A nanobody against the helical face of a bacterial toxin

A tyrosine stands near the end of a helix in this bacterial toxin, and the starting nanobody gathers framework, CDR1 and CDR3 residues around it.

The toxin sequence is: MRKLLQDRAAERDLIGIATYTYKTWGPRQTDRYLDLLEEGIRRIAQHPEAGEPRDDLLPHYWSVRIEHHVVFYTFTDSEVRIRRVLHEMMDLGRHL

The starting nanobody is: QVQLVESGGGLVQAGGSLRLSCAASGRTSRTFLLGWFRQAPGKEREFVAAIDVSADVTYYADSVKGRFTISRDNAKNTVYLQMNSLKPEDTAVYYCAALGLIRRSSGYPSPRAYWGQGTQVTVSS

A model of the two together, with the target as the first chain:
């Protein structure tokens, strides 16, 4: 299995998602949503070539939709790096 | 992992004040949001206030704005809720709740929510 890494921008994205969910729906729903995101990110680490190539946005970027968010990542033979976690309704070109 | 300990609850007369404390402790990643929820008898748990420790930004439910103040002690990962002008409808169990980064089984850090045990606040008329 490839090493799973995370950019600081993706960490900030996840913090924002958690903060919004916490304030809106409370800590219990925050844990449930974050668990769904984690499960999807774990699947990316196992099978990164199963995602969608997104060279239309940035060179060598890939994406997977998980619930209401799109996870952007890159990978090599040895690692998968989570680049961003953006809401599905965002203008992805502007926020990458 | 992260443990939250509330204190400062009690019985107070309407119009009075009370200060709640919540200390976060543990060995995992850093706490980045600390706050309070409350649950009155027969009602759902509702958001009260929170503070983002990295951005120093505060959030309040409309029902407590101007009466409650959240603050923190940076040295100890402790948050305070100063409750002024208390009303009988503020009677509830107050729960501290936090978000912190933890290392999940996949090895990368991600947010996780934590609850305290609650402290009773009773406001008599």
């Amino acid at each position: 299995m490839r090493k799973l890494l995370q950019d600081r921008a993706a960490e900030r994205d996840l913090i924002g998602i958690a903060t919004y969910t916490y304030k809106t729906w409370g800590p219990r729903q925050t844990d449930r949503y974050l668990d769904l995101l984690e499960e999807g990110i774990r699947r990316i680490a196992q099978h990164p070539e199963a995602g969608e190539p997104r060279d239309d946005l940035l060179p060598h970027y890939w994406s997977v939709r998980i619930e209401h968010h799109v996870v952007f990542y890159t990978f090599t033979d040895s690692e998968v790096r989570i680049r961003r976690v953006l809401h599905e309704m965002m203008d992805l070109g502007r926020h990458l | 992992q992260v443990q939250l300990v509330e204190s400062g609850g009690g019985l107070v007369q309407a119009g009075g004040s009370l200060r709640l404390s919540c200390a976060a402790s543990g060995r995992t990643s850093r706490t980045f949001l600390l706050g309070w929820f409350r649950q009155a008898p027969g009602k759902e748990r509702e958001f009260v206030a929170a503070i983002d420790v990295s951005a120093d930004v505060t959030y309040y439910a409309d029902s407590v704005k101007g009466r409650f103040t959240i603050s923190r002690d940076n040295a100890k990962n402790t948050v305070y809720l100063q409750m002024n002008s208390l009303k009988p409808e503020d009677t509830a169990v107050y729960y501290c709740a936090a978000l912190g980064l933890i290392r999940r089984s996949s090895g990368y850090p991600s947010p996780r929510a934590y609850w305290g045990q609650g402290t009773q606040v009773t406001v008599s008329s």

Numbering is sequential along each chain, without an antibody scheme. The tyrosine is toxin Y22, and the site extends from it across mostly helical surface, past an acidic patch at D31, D35 and E38, to a strand carrying L4 and Q6. All structures and changes in binding here are predicted, not measured. Each candidate puts substitutions into the best nanobody so far, the working design, and is compared with it.

The predicted verdict on the first candidate, A98F in CDR3, is unchanged binding. Alanine only grazes toxin Y22, and the much larger phenylalanine does no more, so the added ring appears to find nothing useful. We keep the starting design.

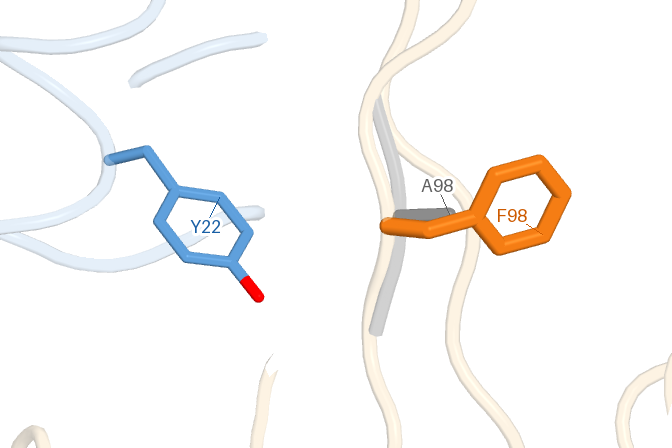
A98F beside toxin Y22, with the old side chain in gray, the new one in orange and toxin residues in blue. Here and below, any dashes link polar atoms that lie close in one sampled model; some don't hold up in repeat predictions, and the text doesn't count them.

If the nanobody takes on L33Q and L34S in CDR1, its engagement with the toxin is expected to be impaired. Nanobody L33 rests against toxin T19 and Y22, while its neighbor only brushes Y22. The variant cannot be placed reliably. Losing nonpolar surface beside the tyrosine is a plausible cause, but the two changes cannot be separated.

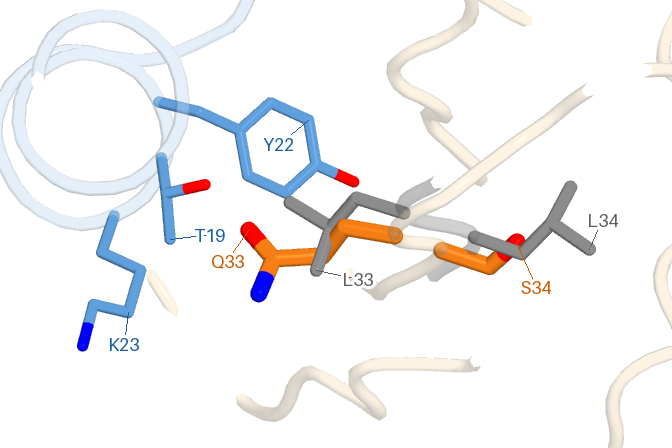
L33Q and L34S with toxin T19, Y22 and K23.

With S106P in CDR3, the complex is predicted to be about as tight as the working design's. The serine skims toxin L4 and E38, and proline holds no lasting contact. This position seems peripheral, and the serine stays.

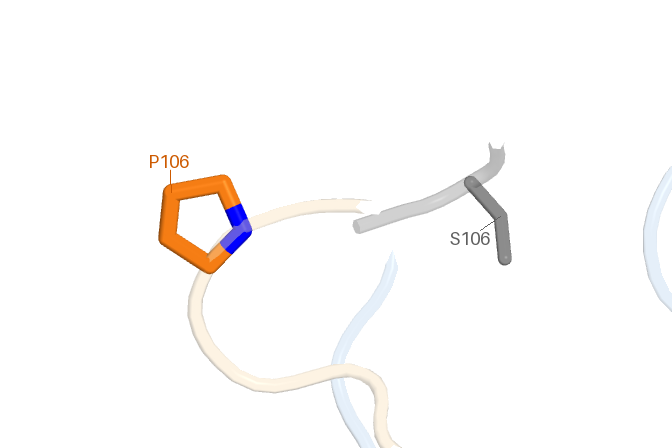
S106P, with the old nanobody laid onto the new pose and no toxin residue close enough to draw.

The candidate with F32Q and L101Y is predicted to bind more loosely than the working design. F32 in CDR1 and L101 in CDR3 both lean on toxin I15, and L101 also reaches E11. The variant's position is uncertain, so I can only suggest that an amide and a bulky phenol make poorer cover for an exposed isoleucine.

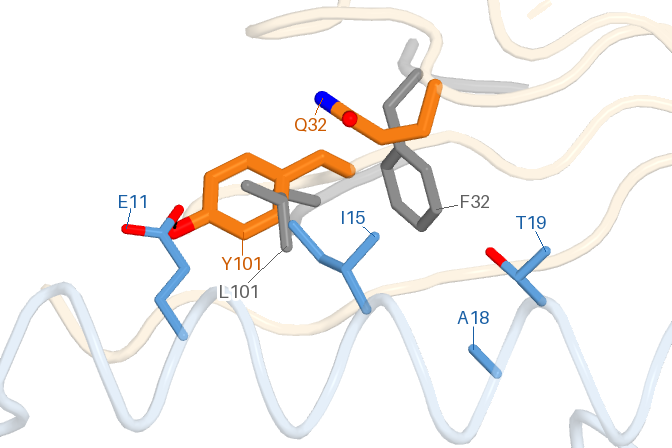
F32Q and L101Y with toxin E11, I15, A18 and T19.

Relative to the working design, L33D with Y108F is predicted to disfavor complex formation. Nanobody Y108, in CDR3, normally lies against toxin L4, Q6 and I41, and phenylalanine keeps its ring. Aspartate is the harsher change, putting a charge where leucine met toxin T19 and Y22. With no dependable model of the complex, that remains a suspicion.

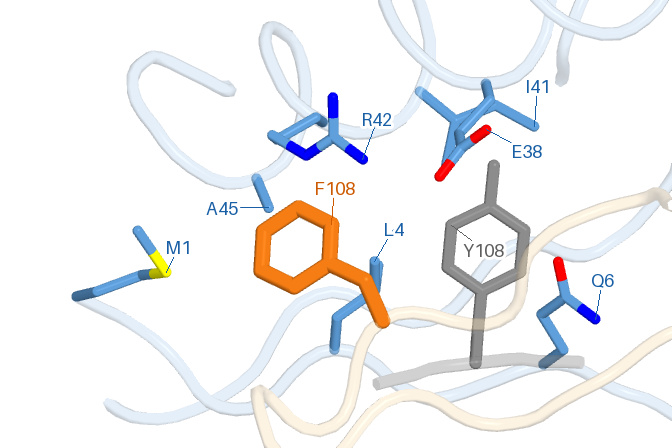
Y108F with toxin L4, Q6, E38, I41 and their neighbors.

If F32L is introduced alone, the prediction is weaker binding. The contact that phenylalanine makes with toxin I15 gives way to an unsettled binding mode. Leucine is also hydrophobic, so the size or flat shape of the ring probably matters.

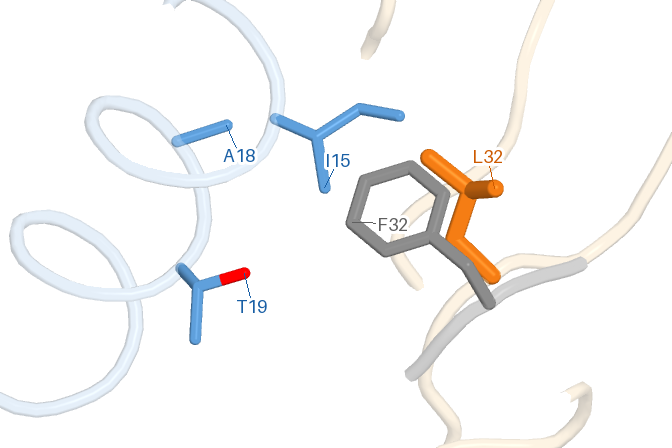
F32L with toxin I15, A18 and T19.

The computed verdict on L34M with A113S is improved binding. In CDR1, methionine brushes toxin Y22 just as leucine did. In CDR3, serine keeps alanine's contact with toxin P27 and its backbone hydrogen bond to D31, and adds hydrogen bonds to the P27 backbone and to D31. Nanobody Y108 also gains toxin L14. A small hydroxyl suits this polar spot and is the likelier explanation, though neither substitution is tested alone. Both enter the working design.

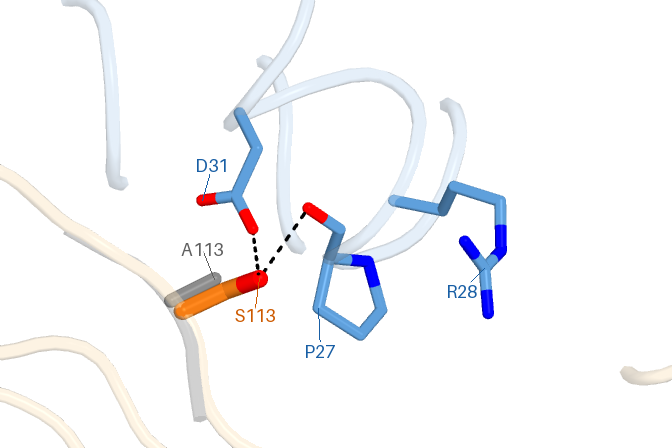
A113S with toxin P27, R28 and D31.

With F32I and Y59G, engagement is expected to be severely impaired. F32 covers toxin I15, and Y59 in CDR2 lies over toxin T19 and K23. Both rings are removed from along the same helix, and no convincing arrangement emerges. Either loss could contribute.

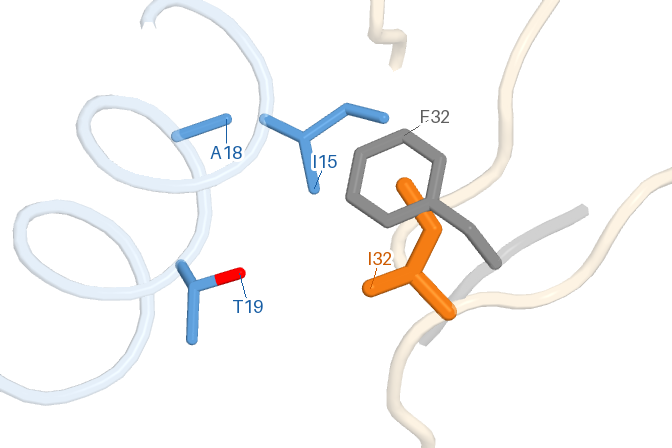
F32I with toxin I15, A18 and T19.

The P109V variant, changed in CDR3, is predicted to bind much more tightly than the working design. Proline by now only skirts toxin Q6, E11 and L14, whereas valine makes a backbone hydrogen bond to Q6. Next door, nanobody Y108 loses its own hydrogen bond to Q6 and gains contact with toxin E38. Replacing proline frees a backbone NH and relaxes the loop, which may help it meet the toxin strand, although this modest exchange of contacts hardly explains so large a gain. V109 is carried forward.

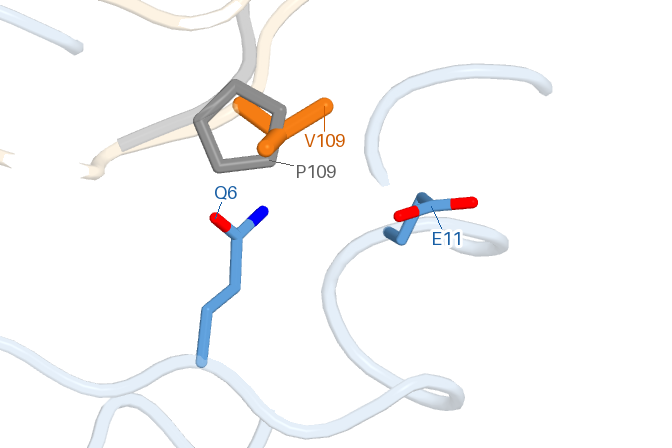
P109V with toxin Q6 and E11.

The modelled complex with L101P is far looser than the working design's. Leucine spans toxin E11 and I15, while proline keeps no stable contact. It presumably lacks the reach, and may also distort CDR3.

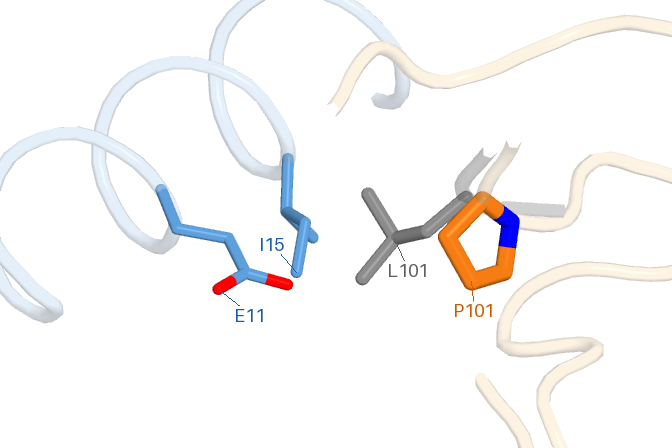
L101P with toxin E11 and I15.

L33V with G107M is predicted to disfavor complex formation strongly. Valine still meets toxin T19 and Y22. In CDR3, the glycine that grazed toxin Q6 becomes a methionine against toxin L5, and nanobody V109 gains E11, but Y108 loses toxin L14 and E38. A side chain in place of glycine may displace the loop, or the shorter valine may fit less well; this pair cannot tell us which.

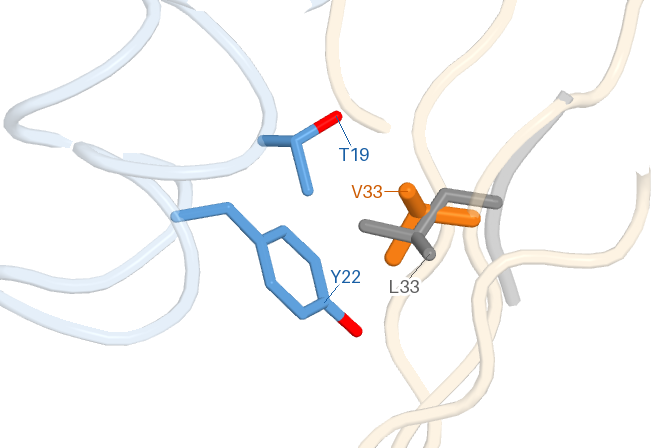
L33V with toxin T19 and Y22.

If L101I is introduced, the expected result is weaker binding. Isoleucine retains toxin I15 but loses E11, and nanobody P111 picking up I15 does not make up for it. Taken with the tyrosine and proline variants, this suggests that leucine's particular shape suits the position.

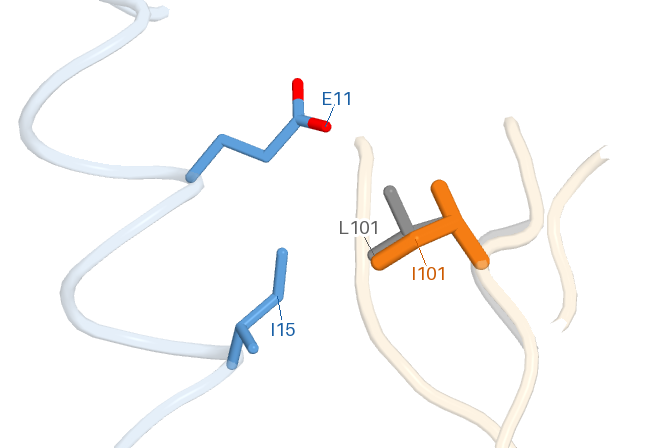
L101I with toxin E11 and I15.

The predicted verdict on Y108F, now by itself, is essentially unchanged binding. Phenylalanine keeps the tyrosine's contacts with toxin Q6, L14, E38 and I41, and nanobody S106 gains a hydrogen bond to E38. The hydroxyl looks dispensable, which points toward L33D as the trouble in the earlier pair, although the background has changed since. We retain the tyrosine.

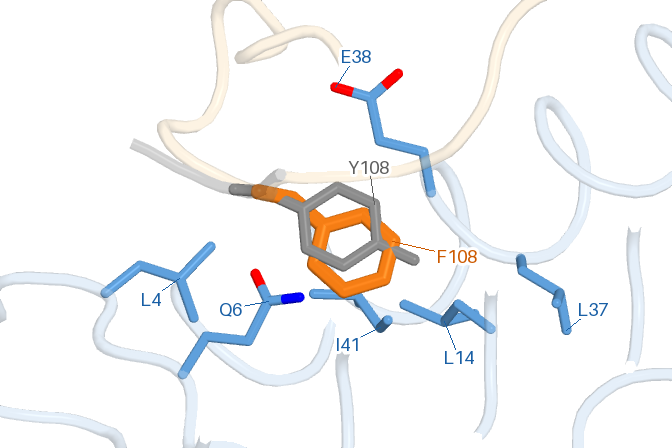
Y108F with toxin L4, Q6, L14, L37, E38 and I41.

If the nanobody takes on S110R in CDR3, its engagement is expected to be enhanced. Serine scarcely reaches toxin L34. Arginine lays its long chain against that leucine and forms salt bridges with toxin D35 and E38, while nanobody V109 gains toxin E11. A nonpolar stalk with a positive tip is a natural match for a leucine bordered by acids. R110 joins the working design.

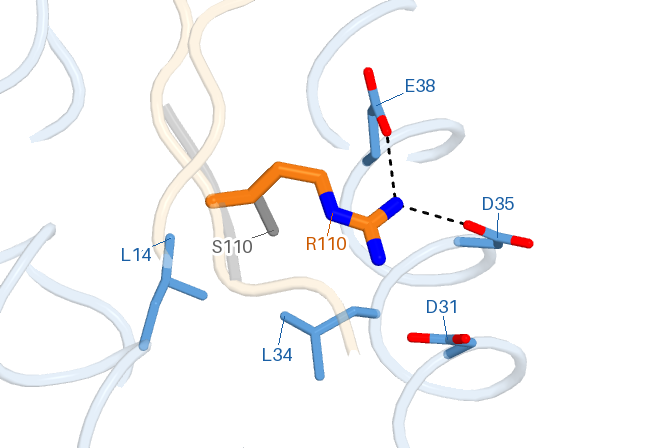
S110R with toxin L14, D31, L34, D35 and E38.

With L33T, the complex is predicted to be less tight than the working design's. Threonine keeps toxin Y22 but loses T19, and framework F47 of the nanobody also comes away from Y22. A shorter, more polar residue apparently leaves the cluster around the tyrosine less well filled.

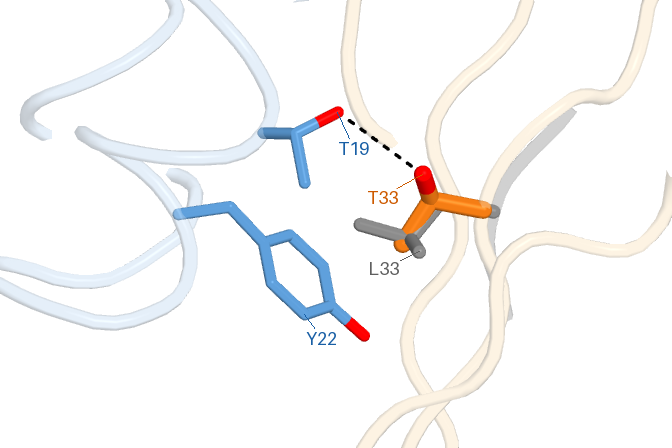
L33T with toxin T19 and Y22.

Y108S is expected to give a looser complex than the working design. The tyrosine ring lies among toxin L4, Q6, L14, E38 and I41, whereas serine makes only glancing contact with L4, Q6 and E38. Nanobody R110 settles against E38, without offsetting the loss. Since phenylalanine is tolerated, the ring seems to be what this largely nonpolar patch needs.

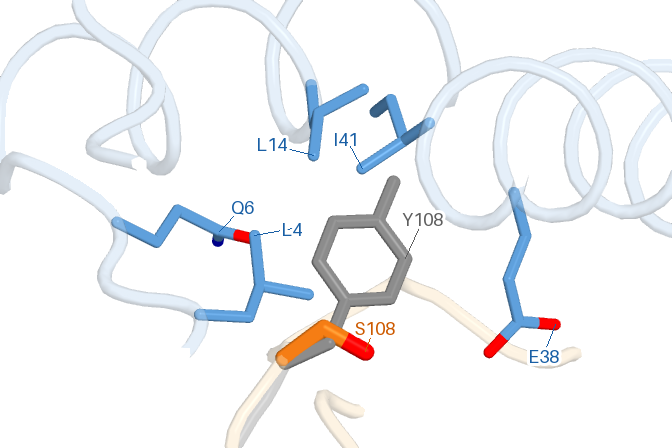
Y108S with toxin L4, Q6, L14, E38 and I41.

L99R with P111R, both in CDR3, is predicted to disfavor complex formation heavily. L99 sits on toxin A18 and Y22, and P111 on toxin L14, A18 and L34. The variant finds no trustworthy placement. Long, charged side chains are probably hard to bury on this hydrophobic floor, though I cannot divide the effect between them.

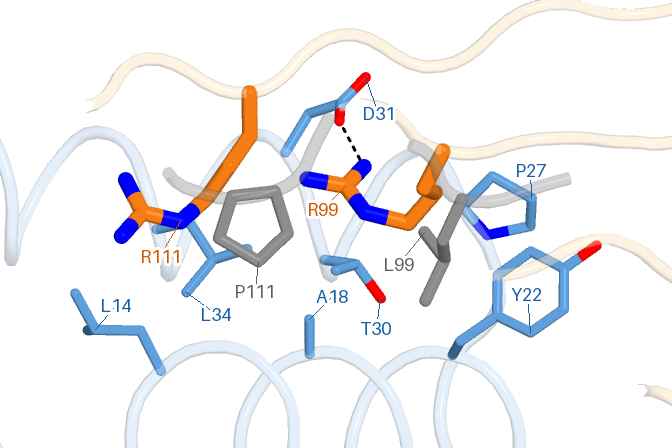
L99R and P111R with toxin L14, A18, Y22, P27, T30, D31 and L34.

If F32G is introduced, the prediction is a large loss of binding. Glycine gives up toxin I15, and the changes spread: nanobody F47 loses toxin Y22, Y59 loses T19, and L101 loses E11. Nanobody P111 gains I15, but nanobody R30 comes near the like charge of toxin R8. The phenylalanine may therefore help seat the whole nanobody, which fits the poorer showing of every replacement tried here.

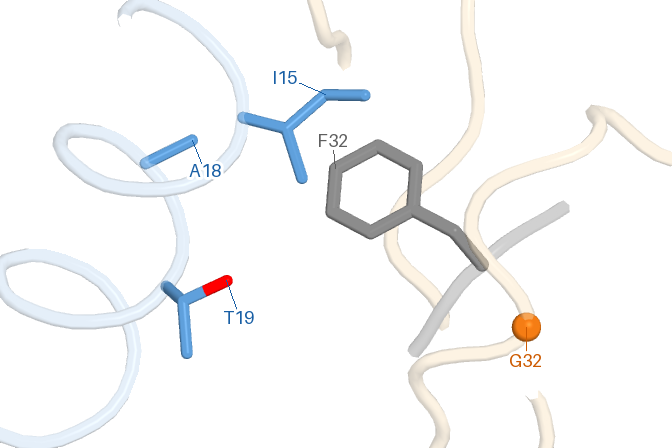
F32G with toxin I15, A18 and T19.

The computed verdict on L33Y with Y59E is reduced binding. The new tyrosine touches toxin T19, Y22 and K23, and glutamate trades Y59's contacts with T19 and K23 for a salt bridge to K23. Yet nanobody G35 loses its backbone hydrogen bond to toxin Y22, F47 loses Y22, and F37 loses toxin P27. The larger ring may wedge the surfaces apart, or the ring at position 59 may be missed. The working design stands.

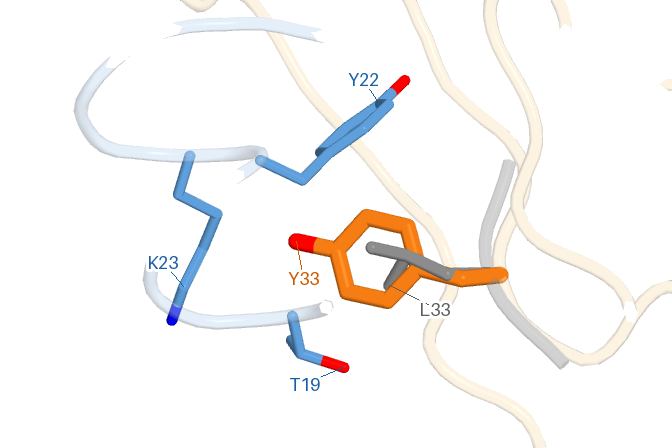
L33Y with toxin T19, Y22 and K23.

The best design overall carries L34M, P109V, S110R and A113S. It is predicted to bind far better than the start, with a confidently modelled interface.

Its sequence is: QVQLVESGGGLVQAGGSLRLSCAASGRTSRTFLMGWFRQAPGKEREFVAAIDVSADVTYYADSVKGRFTISRDNAKNTVYLQMNSLKPEDTAVYYCAALGLIRRSSGYVRPRSYWGQGTQVTVSS

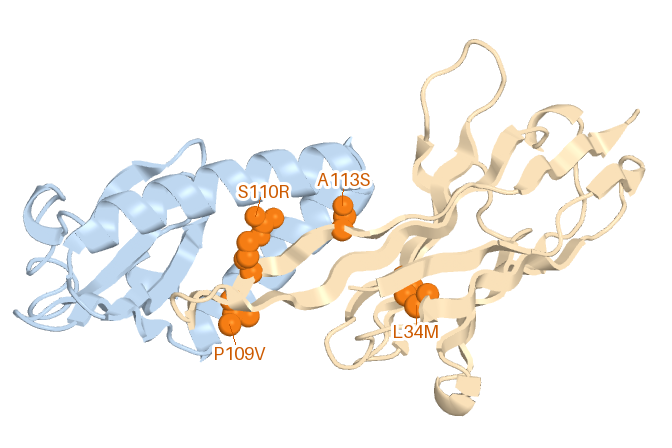
The whole final complex, with the toxin in pale blue, the nanobody in pale orange and the side chains that differ from the start as orange spheres.

The predictions favor a closely fitted hydrophobic center. Toxin Y22 is surrounded by nanobody L33, F37, F47, A97 and L99, with backbone hydrogen bonds from G35 and A97 and with Y59 alongside on toxin T19 and K23. Toxin I15 is best served by phenylalanine at nanobody position 32 and leucine at 101, while P111 covers toxin L14, A18 and L34. Position 108 needs an aromatic ring, with or without a hydroxyl, for the patch around toxin L4 and I41.

At the rim, they favor specific polar partners from CDR3: valine at 109 with its backbone bonded to toxin Q6, arginine at 110 joining R104 at the toxin's acidic patch, and probably serine at 113 beside toxin P27 and D31. The changes tried at nanobody positions 98 and 106 make little predicted difference. What to avoid, on these predictions, is shrinking or reshaping the side chains at 32, 33 and 101, stripping the ring from 108, and, on the weaker evidence of paired substitutions, putting charge into the hydrophobic center or replacing Y59 or G107.